Minibinder designs against a Micrococcaceae acyl-CoA thioesterase

The target was an acyl-CoA thioesterase from Micrococcaceae.

Target sequence: MPERFEMLIPLRWSDQDVNGHINNARIVTLMEEARVRWLNIKAAADGLDSFRCPKVVASLNVEYKKPVSYEDELKLVLDISRVGNGSFTVRHTGIQEGATVFTGTTVVVPLDPESNRPRKLTAAETAYLARYAETAPVAS

Starting binder: SFLRENLPRFAAIAEKYGFEMSVELTDGGIYLVEFEKDGKTYAAEVSERNAAKMNEDSFAVLEDYAESELRELN

Computed backbone of the complex, before any changes:
């Protein structure tokens, strides 16, 4: 079974729109927070600290399946759908009351912290991400 | 920031494929660059911290992805 990164999201009343639903820009922010907690913090605690580097998201897609309610607990589940030579795709699944309320994917490109240029994934990084992949990573 | 100075390059790609572009700095400190045409959407994101560190090479990655994605969605 592939690993998954999970976190419970502390929603704020002020994150609501006029209909009592969490706005889409806030969901993007929550997705980024989850990636930081996974890749910059948990991965380092697991012995891989090279993801404590600058990153850009070259592609972001969010599919909103149900409105996200402030009054219900939101869980984010992250896994890996693709590992390339110099990028990887993170899949985010938002869950409330046992149902998927959104899915989101990001193509993440790590940068060299000294040059701020795109860099290749290391073998250690590729192996770490593969632990979280439901499908075989794309070999490069 | 390099990102802000070069937003016109994103706008040119949007115009090329007939997409409307918007840029938002979210409450969480993320620049969100969105493209929309007839219900089809694509976005790129860069945190303020990473935007401050961007250079031509890192911007070009975003530009290449935007070009490819908008072409496919068009």
């Amino acid at each position: 079974m592939p690993e998954r990164f999970e976190m419970l999201i502390p929603l704020r009343w002020s994150d609501q729109d006029v209909n009592g639903h969490i706005n889409n820009a806030r969901i993007v922010t929550l997705m980024e927070e989850a990636r930081v907690r996974w890749l910059n913090i948990k991965a380092a605690a697991d012995g891989l600290d090279s993801f404590r580097c600058p990153k850009v998201v070259a592609s972001l897609n969010v599919e909103y399946k149900k409105p996200v309610s402030y009054e219900d607990e939101l869980k984010l589940v992250l896994d890996i759908s693709r590992v390339g030579n110099g990028s990887f795709t993170v899949r985010h699944t938002g869950i409330q009351e046992g149902a998927t309320v959104f899915t989101g994917t990001t193509v993440v490109v790590p940068l060299d912290p000294e040059s701020n240029r795109p860099r290749k994934l290391t073998a250690a990084e590729t192996a770490y991400l593969a632990r979280y992949a439901e499908t075989a990573p794309v070999a490069s | 920031s390099f990102l802000r100075e070069n937003l016109p390059r994103f706008a040119a790609i949007a115009e090329k494929y007939g997409f409307e572009m918007s840029v938002e700095l979210t409450d969480g400190g993320i620049y969100l660059v969105e493209f929309e045409k007839d219900g089809k959407t694509y976005a790129a994101e860069v945190s303020e911290r990473n935007a401050a560190k961007m250079n031509e090479d890192s911007f070009a990655v975003l530009e290449d992805y935007a070009e490819s994605e908008l072409r496919e969605l068009n």

All structures and outcomes described here were predicted by computation, and none was measured in an experiment.

Mutant 1. Swapping A to K at binder position 44 made the modelled interface deteriorate sharply. A44 sat in a loop between binder strands and only grazed target V57 and A58, but its neighbours A43 and E45 made backbone hydrogen bonds to that target strand. With lysine there, no reliable binding pose emerged. A long, charged side chain may have been hard to accommodate so close to the paired backbones. The starting design remained the current lead.

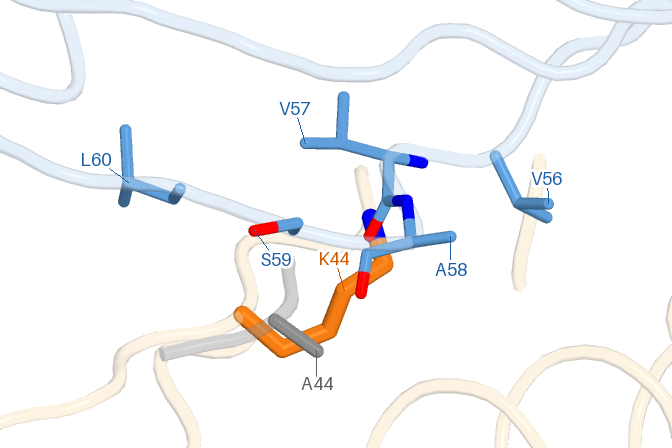
A to K at binder position 44, overlaid on the earlier pose near target V57 and A58, with the old side chain gray, the new one orange and target residues blue. Only one of the repeated predictions is pictured each time, with dashes for its possible hydrogen bonds; the text counts only contacts that most of the models share.

Mutant 2. With E to V at position 69, the modelled interface was essentially unchanged. Neither side chain made a lasting contact with the target from this spot in the binder's third helix, which probably explains why losing the charge mattered so little. The swap was not kept.

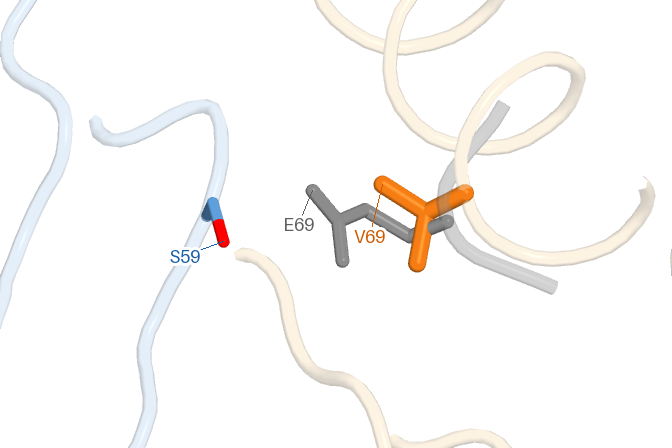
E to V at binder position 69, shown with target S59.

Mutant 3. L to Y at position 62 brought a large deterioration in the modelled interface. L62, also in the third helix, had rested against target V56 and A58, a small hydrophobic patch well suited to an aliphatic side chain. The tyrosine mutant could not be placed on the target with confidence. Its rigid ring and hydroxyl were plausibly too bulky or too polar for that space, and leucine stayed.

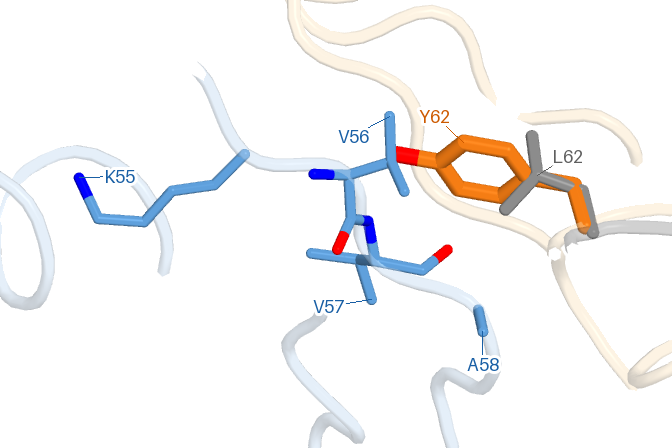
L to Y at binder position 62, overlaid on the earlier pose beside target V56 and A58.

Mutant 4. The modelled interface improved with I to L at position 30. From the binder's second strand, isoleucine had leaned on T29 and E32 in a target helix, whereas leucine lay against V28 and E32. Moving the side-chain branch one carbon outward may have let it fit the helix surface better without changing its size or hydrophobicity. This mutant became the current lead.

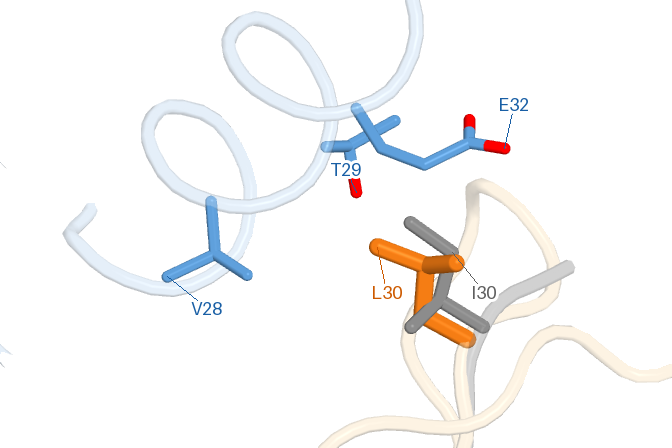
I to L at binder position 30, with target V28, T29 and E32.

Mutant 5. After L to N at position 62, the modelled interface deteriorated badly. Leucine's contacts with target V56 and A58 gave way to a complex with no dependable pose. Asparagine is close to leucine in size, but its amide needs hydrogen-bond partners that those side chains cannot offer. Taken with the tyrosine result, this suggested a need for a nonpolar residue of moderate size. The current lead kept L62.

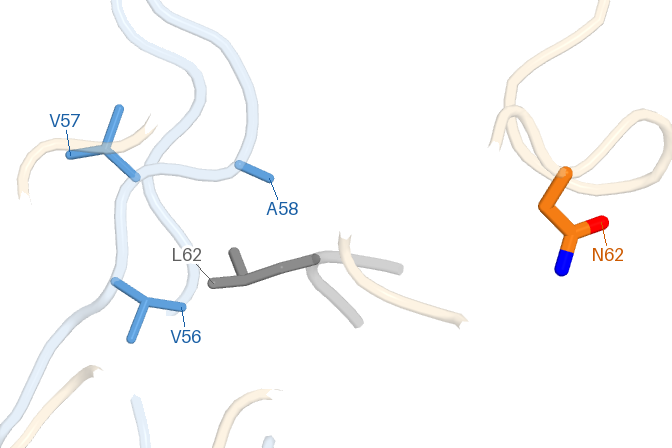
L to N at binder position 62, overlaid on the earlier pose beside target V56, V57 and A58.

Mutant 6. S to T at position 58 improved the modelled interface greatly. Serine, in the third helix, had touched only target L111. Threonine kept that contact, reached target V56 and P118, and hydrogen-bonded to the backbone of target N116. Its extra methyl group probably filled a hydrophobic gap while its hydroxyl served the polar rim. Binder N50 lost its contact with target P54, apparently at little cost. The new current lead carried L30 and T58.

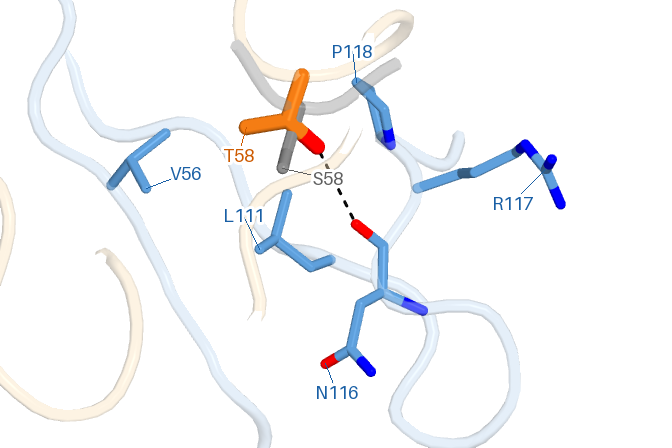
S to T at binder position 58, among target V56, L111, N116 and P118.

Mutant 7. Three swaps were combined, V to L at position 46, K to R at position 53 and N to T at position 55, and the modelled interface deteriorated. L46, in the fourth strand, lay against target V56 as valine had. R53, in the second helix, kept lysine's contact with target N116 and added a hydrogen bond to it. In the following loop, N55 had bonded to the backbones of target S115 and N116; T55 kept the N116 bond and touched N116 and R117, but lost the S115 bond. That loss may have contributed, though no swap could be singled out. All three were dropped.

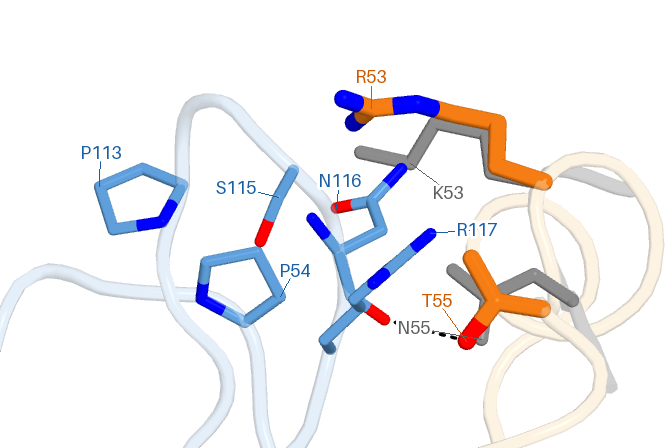
N to T at binder position 55 and K to R at position 53, near target S115, N116 and R117.

Mutant 8. A steep deterioration of the modelled interface followed A to P at position 44. Alanine had only brushed target V57 and A58, yet the proline mutant had no trustworthy pose. Proline restricts the backbone and lacks an amide hydrogen, so in this sequence it may have disturbed the pairing of its neighbours with the target strand. The current lead was unchanged.

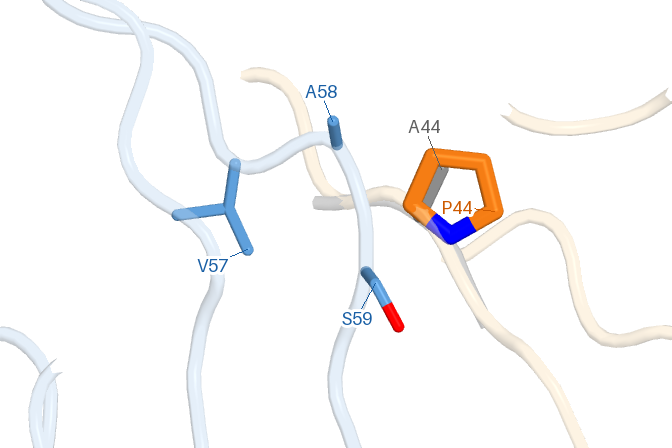
A to P at binder position 44, with target V57, A58 and S59.

Mutant 9. E to S at position 45 left the modelled interface about where it was. E45, in the fourth strand, had formed a salt bridge with target R35, lain against target V57 and made a backbone hydrogen bond with it. Serine preserved only the backbone bond. Elsewhere, binder Y65 gained a hydrogen bond to target S87, and binder L32 lost contact with target V28. The salt bridge therefore seemed dispensable, although these shifts could have masked a cost. The current lead retained E45.

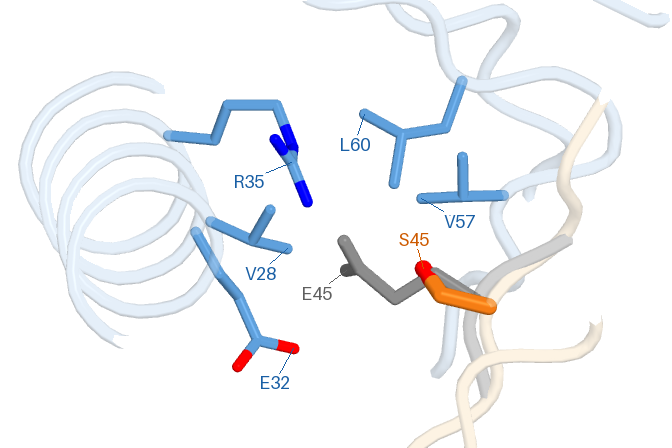
E to S at binder position 45, with target E32, R35 and V57.

Mutant 10. G to P at position 28, N to H at position 50 and E to K at position 69 together caused the modelled interface to deteriorate severely. P28, in a loop, settled against target T29, which glycine had scarcely reached. H50, in the second helix, kept asparagine's hydrogen bond to the backbone of target K55 and added contact with target P54. K69 lost glutamate's faint touch on target S59, and binder Y65 again bonded to target S87. These contacts did not explain the decline. Loop strain from replacing a flexible glycine was one possibility, but it was not tested alone. None of the swaps was kept.

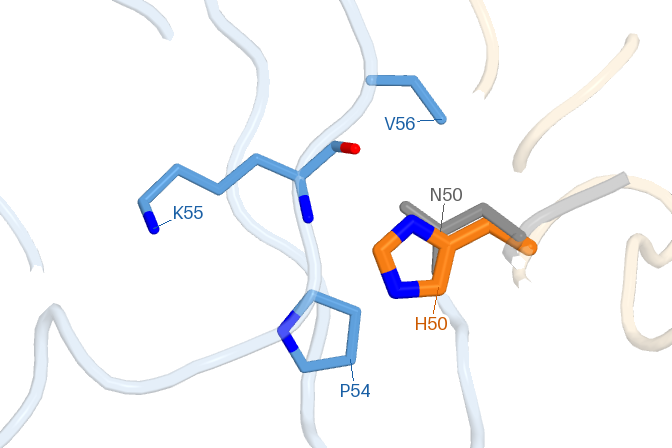
N to H at binder position 50, beside target P54, K55 and V56.

Mutant 11. The modelled interface deteriorated on swapping N to R at position 55. Asparagine had hydrogen-bonded to the backbones of target S115 and N116, while arginine held only S115. The bond between binder Y65 and target S87 reappeared without rescuing the mutant. As with mutant 7, the result suggested that a short amide suited this target loop better than its replacement. Arginine also put a positive charge near target R117. N55 stayed.

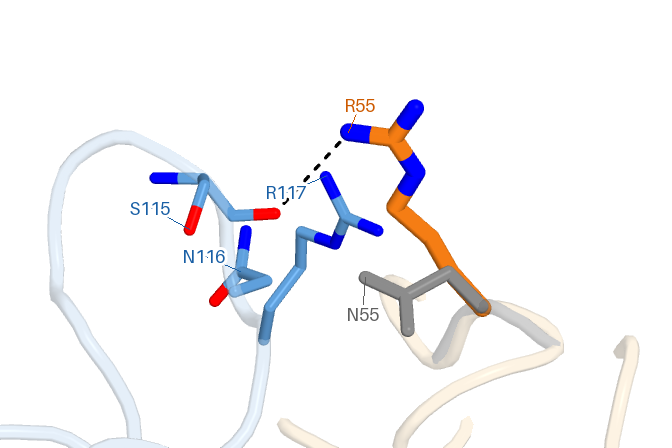
N to R at binder position 55, with target S115, N116 and R117.

Mutant 12. Combining E to D at position 24, Y to F at position 42 and A to K at position 43 produced a major deterioration in the modelled interface. E24, in the first strand, had only skimmed target A25. In the third strand, Y42 had hydrogen-bonded to the backbone of target A58 and touched S59, while A43 had paired backbones with target L60 and rested on it. No credible pose remained. Lysine may have crowded the strand pairing, and phenylalanine lacked tyrosine's hydroxyl, but the effects could not be separated. The current lead stood.

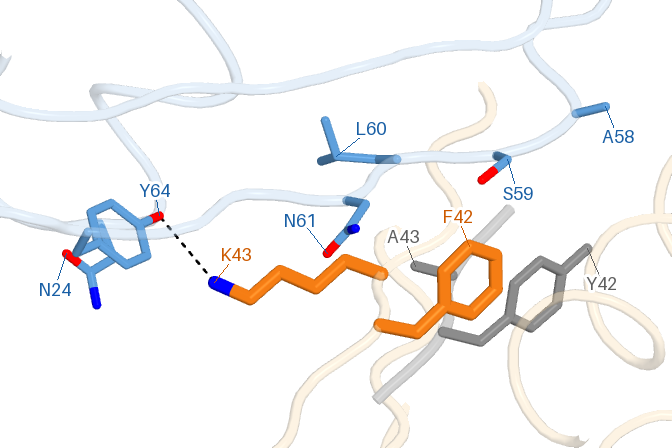
A to K at binder position 43 and Y to F at position 42, near target A58, S59 and L60.

Mutant 13. With E to D at position 24, K to T at position 53 and T to I at position 58, the modelled interface again deteriorated heavily. The mutant had no reliable pose in which to examine the former contacts of E24 with target A25, K53 with target N116, or T58 with target V56, L111, N116 and P118. Isoleucine is larger than threonine and has no hydroxyl, making it a plausible cause. However, D24 was shared with mutant 12, and neither it nor T53 could be excluded. The set was discarded.

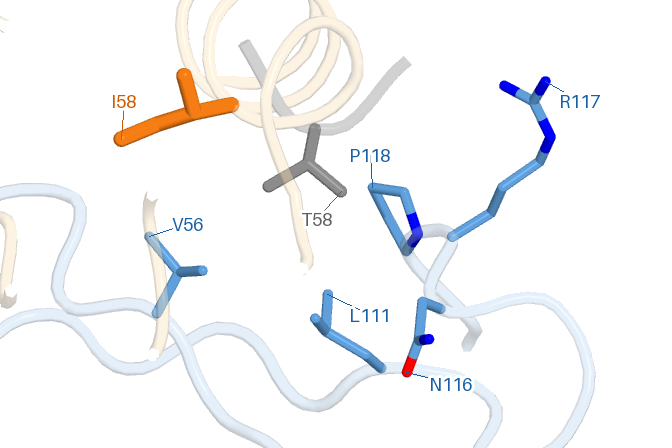
T to I at binder position 58, among target V56, L111, N116 and P118.

Mutant 14. L to I at position 30 restored the starting residue, and the modelled interface deteriorated. In this comparison both side chains lay against target E32, so their direct contacts did not account for the difference. With isoleucine, binder E45 came close to target E32, a potentially repulsive pairing, and binder Y65 bonded to target S87. Leucine had now been favored both with and without T58, and it was retained.

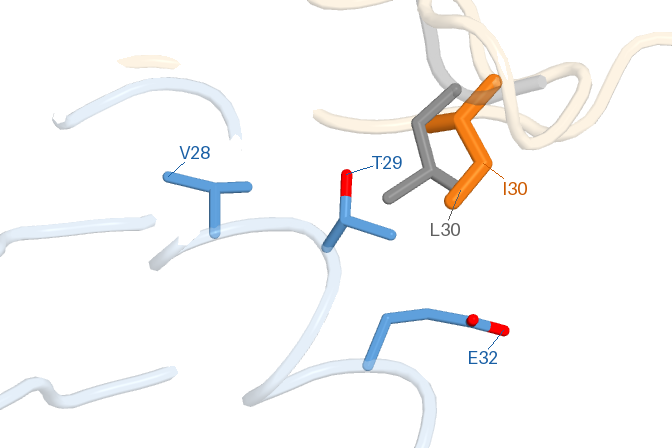
L to I at binder position 30, with target V28, T29 and E32.

Mutant 15. A to G at position 43, A to P at position 44 and A to K at position 60 jointly improved the modelled interface. G43 kept the backbone bond with target L60 but lost alanine's side-chain contact. P44 lightly touched target S59 as well as V57 and A58, and position 60, in the third helix, had no stable target contact before or after. Around them, binder T41 gained a backbone hydrogen bond to target N61, binder Y42 traded target A58 and S59 for contact with N61, and binder N50 gained contact with target V56 as binder L62 lost it. Proline alone had been very damaging in mutant 8, so a flexible glycine beside it may have let the backbone adapt, though a role for K60 remained possible. All three swaps entered the current lead.

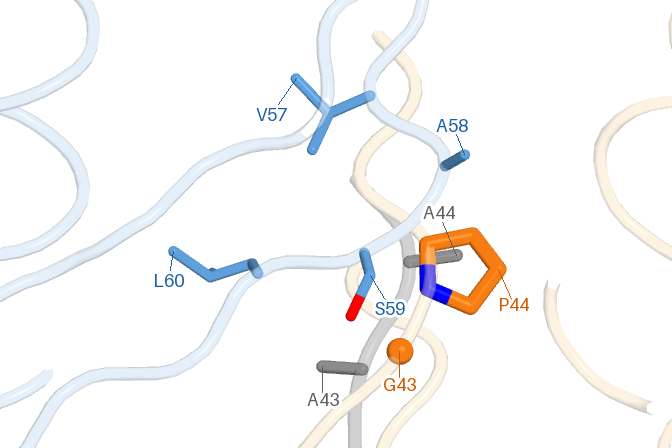
A to G at binder position 43 and A to P at position 44, along target V57, A58, S59 and L60.

Mutant 16. D to W at position 57 made the modelled interface deteriorate. From the third helix, aspartate had both touched target R117 and formed a salt bridge with it. Tryptophan still lay against the arginine but could not pair with its charge. The ring contact apparently did not make up for the lost attraction, so D57 was kept.

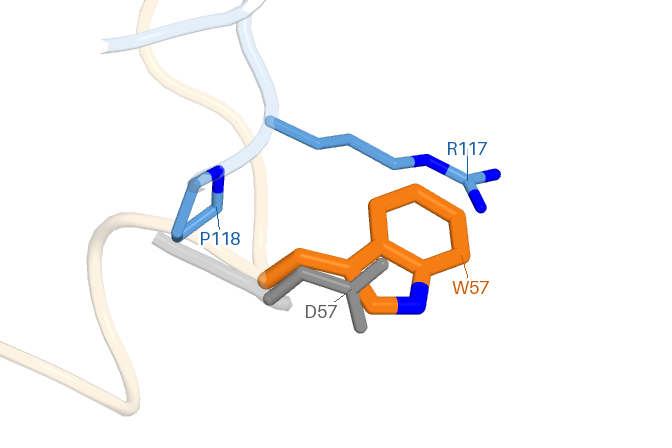
D to W at binder position 57, beside target R117 and P118.

The best design overall was mutant 15, which carried L30, G43, P44, T58 and K60. Its modelled interface was greatly improved over the start and was predicted with confidence.

Final binder: SFLRENLPRFAAIAEKYGFEMSVELTDGGLYLVEFEKDGKTYGPEVSERNAAKMNEDTFKVLEDYAESELRELN

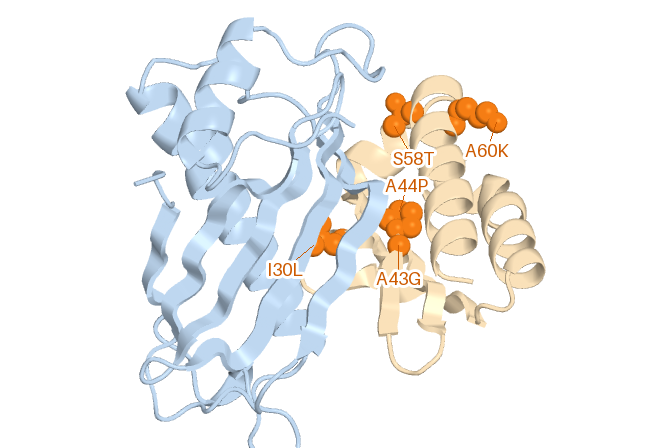
The whole final complex, with the target pale blue, the binder pale orange and side chains that differ from the start as orange spheres.

The predictions favored a binder that paired its backbone with the target strand from V57 to N61, using positions 41, 43 and 45. G43 and P44 were favored as part of a set with K60, whereas lysine or proline introduced alone at position 44 was strongly disfavored. The side chain at position 45 mattered less, despite its salt bridge to target R35.

Beside that pairing, the target's hydrophobic surface was best met by compact side chains. Threonine at binder position 58 gave the clearest single gain, with a methyl group for target V56, L111 and P118 and a hydroxyl for the N116 backbone. Position 62, over target A58, favored leucine strongly over tyrosine or asparagine, and position 30, at the target helix, favored leucine over isoleucine. Binder L32, V46, V61 and Y65 supplied further packing, but none was varied alone.

At the target loop from S115 to R117, the predictions favored asparagine over arginine at binder position 55 and a negative charge over a large aromatic ring at position 57. They gave little reason to pursue a hydrogen bond from binder Y65 to target S87, which appeared only in mutants that failed to improve on the current lead.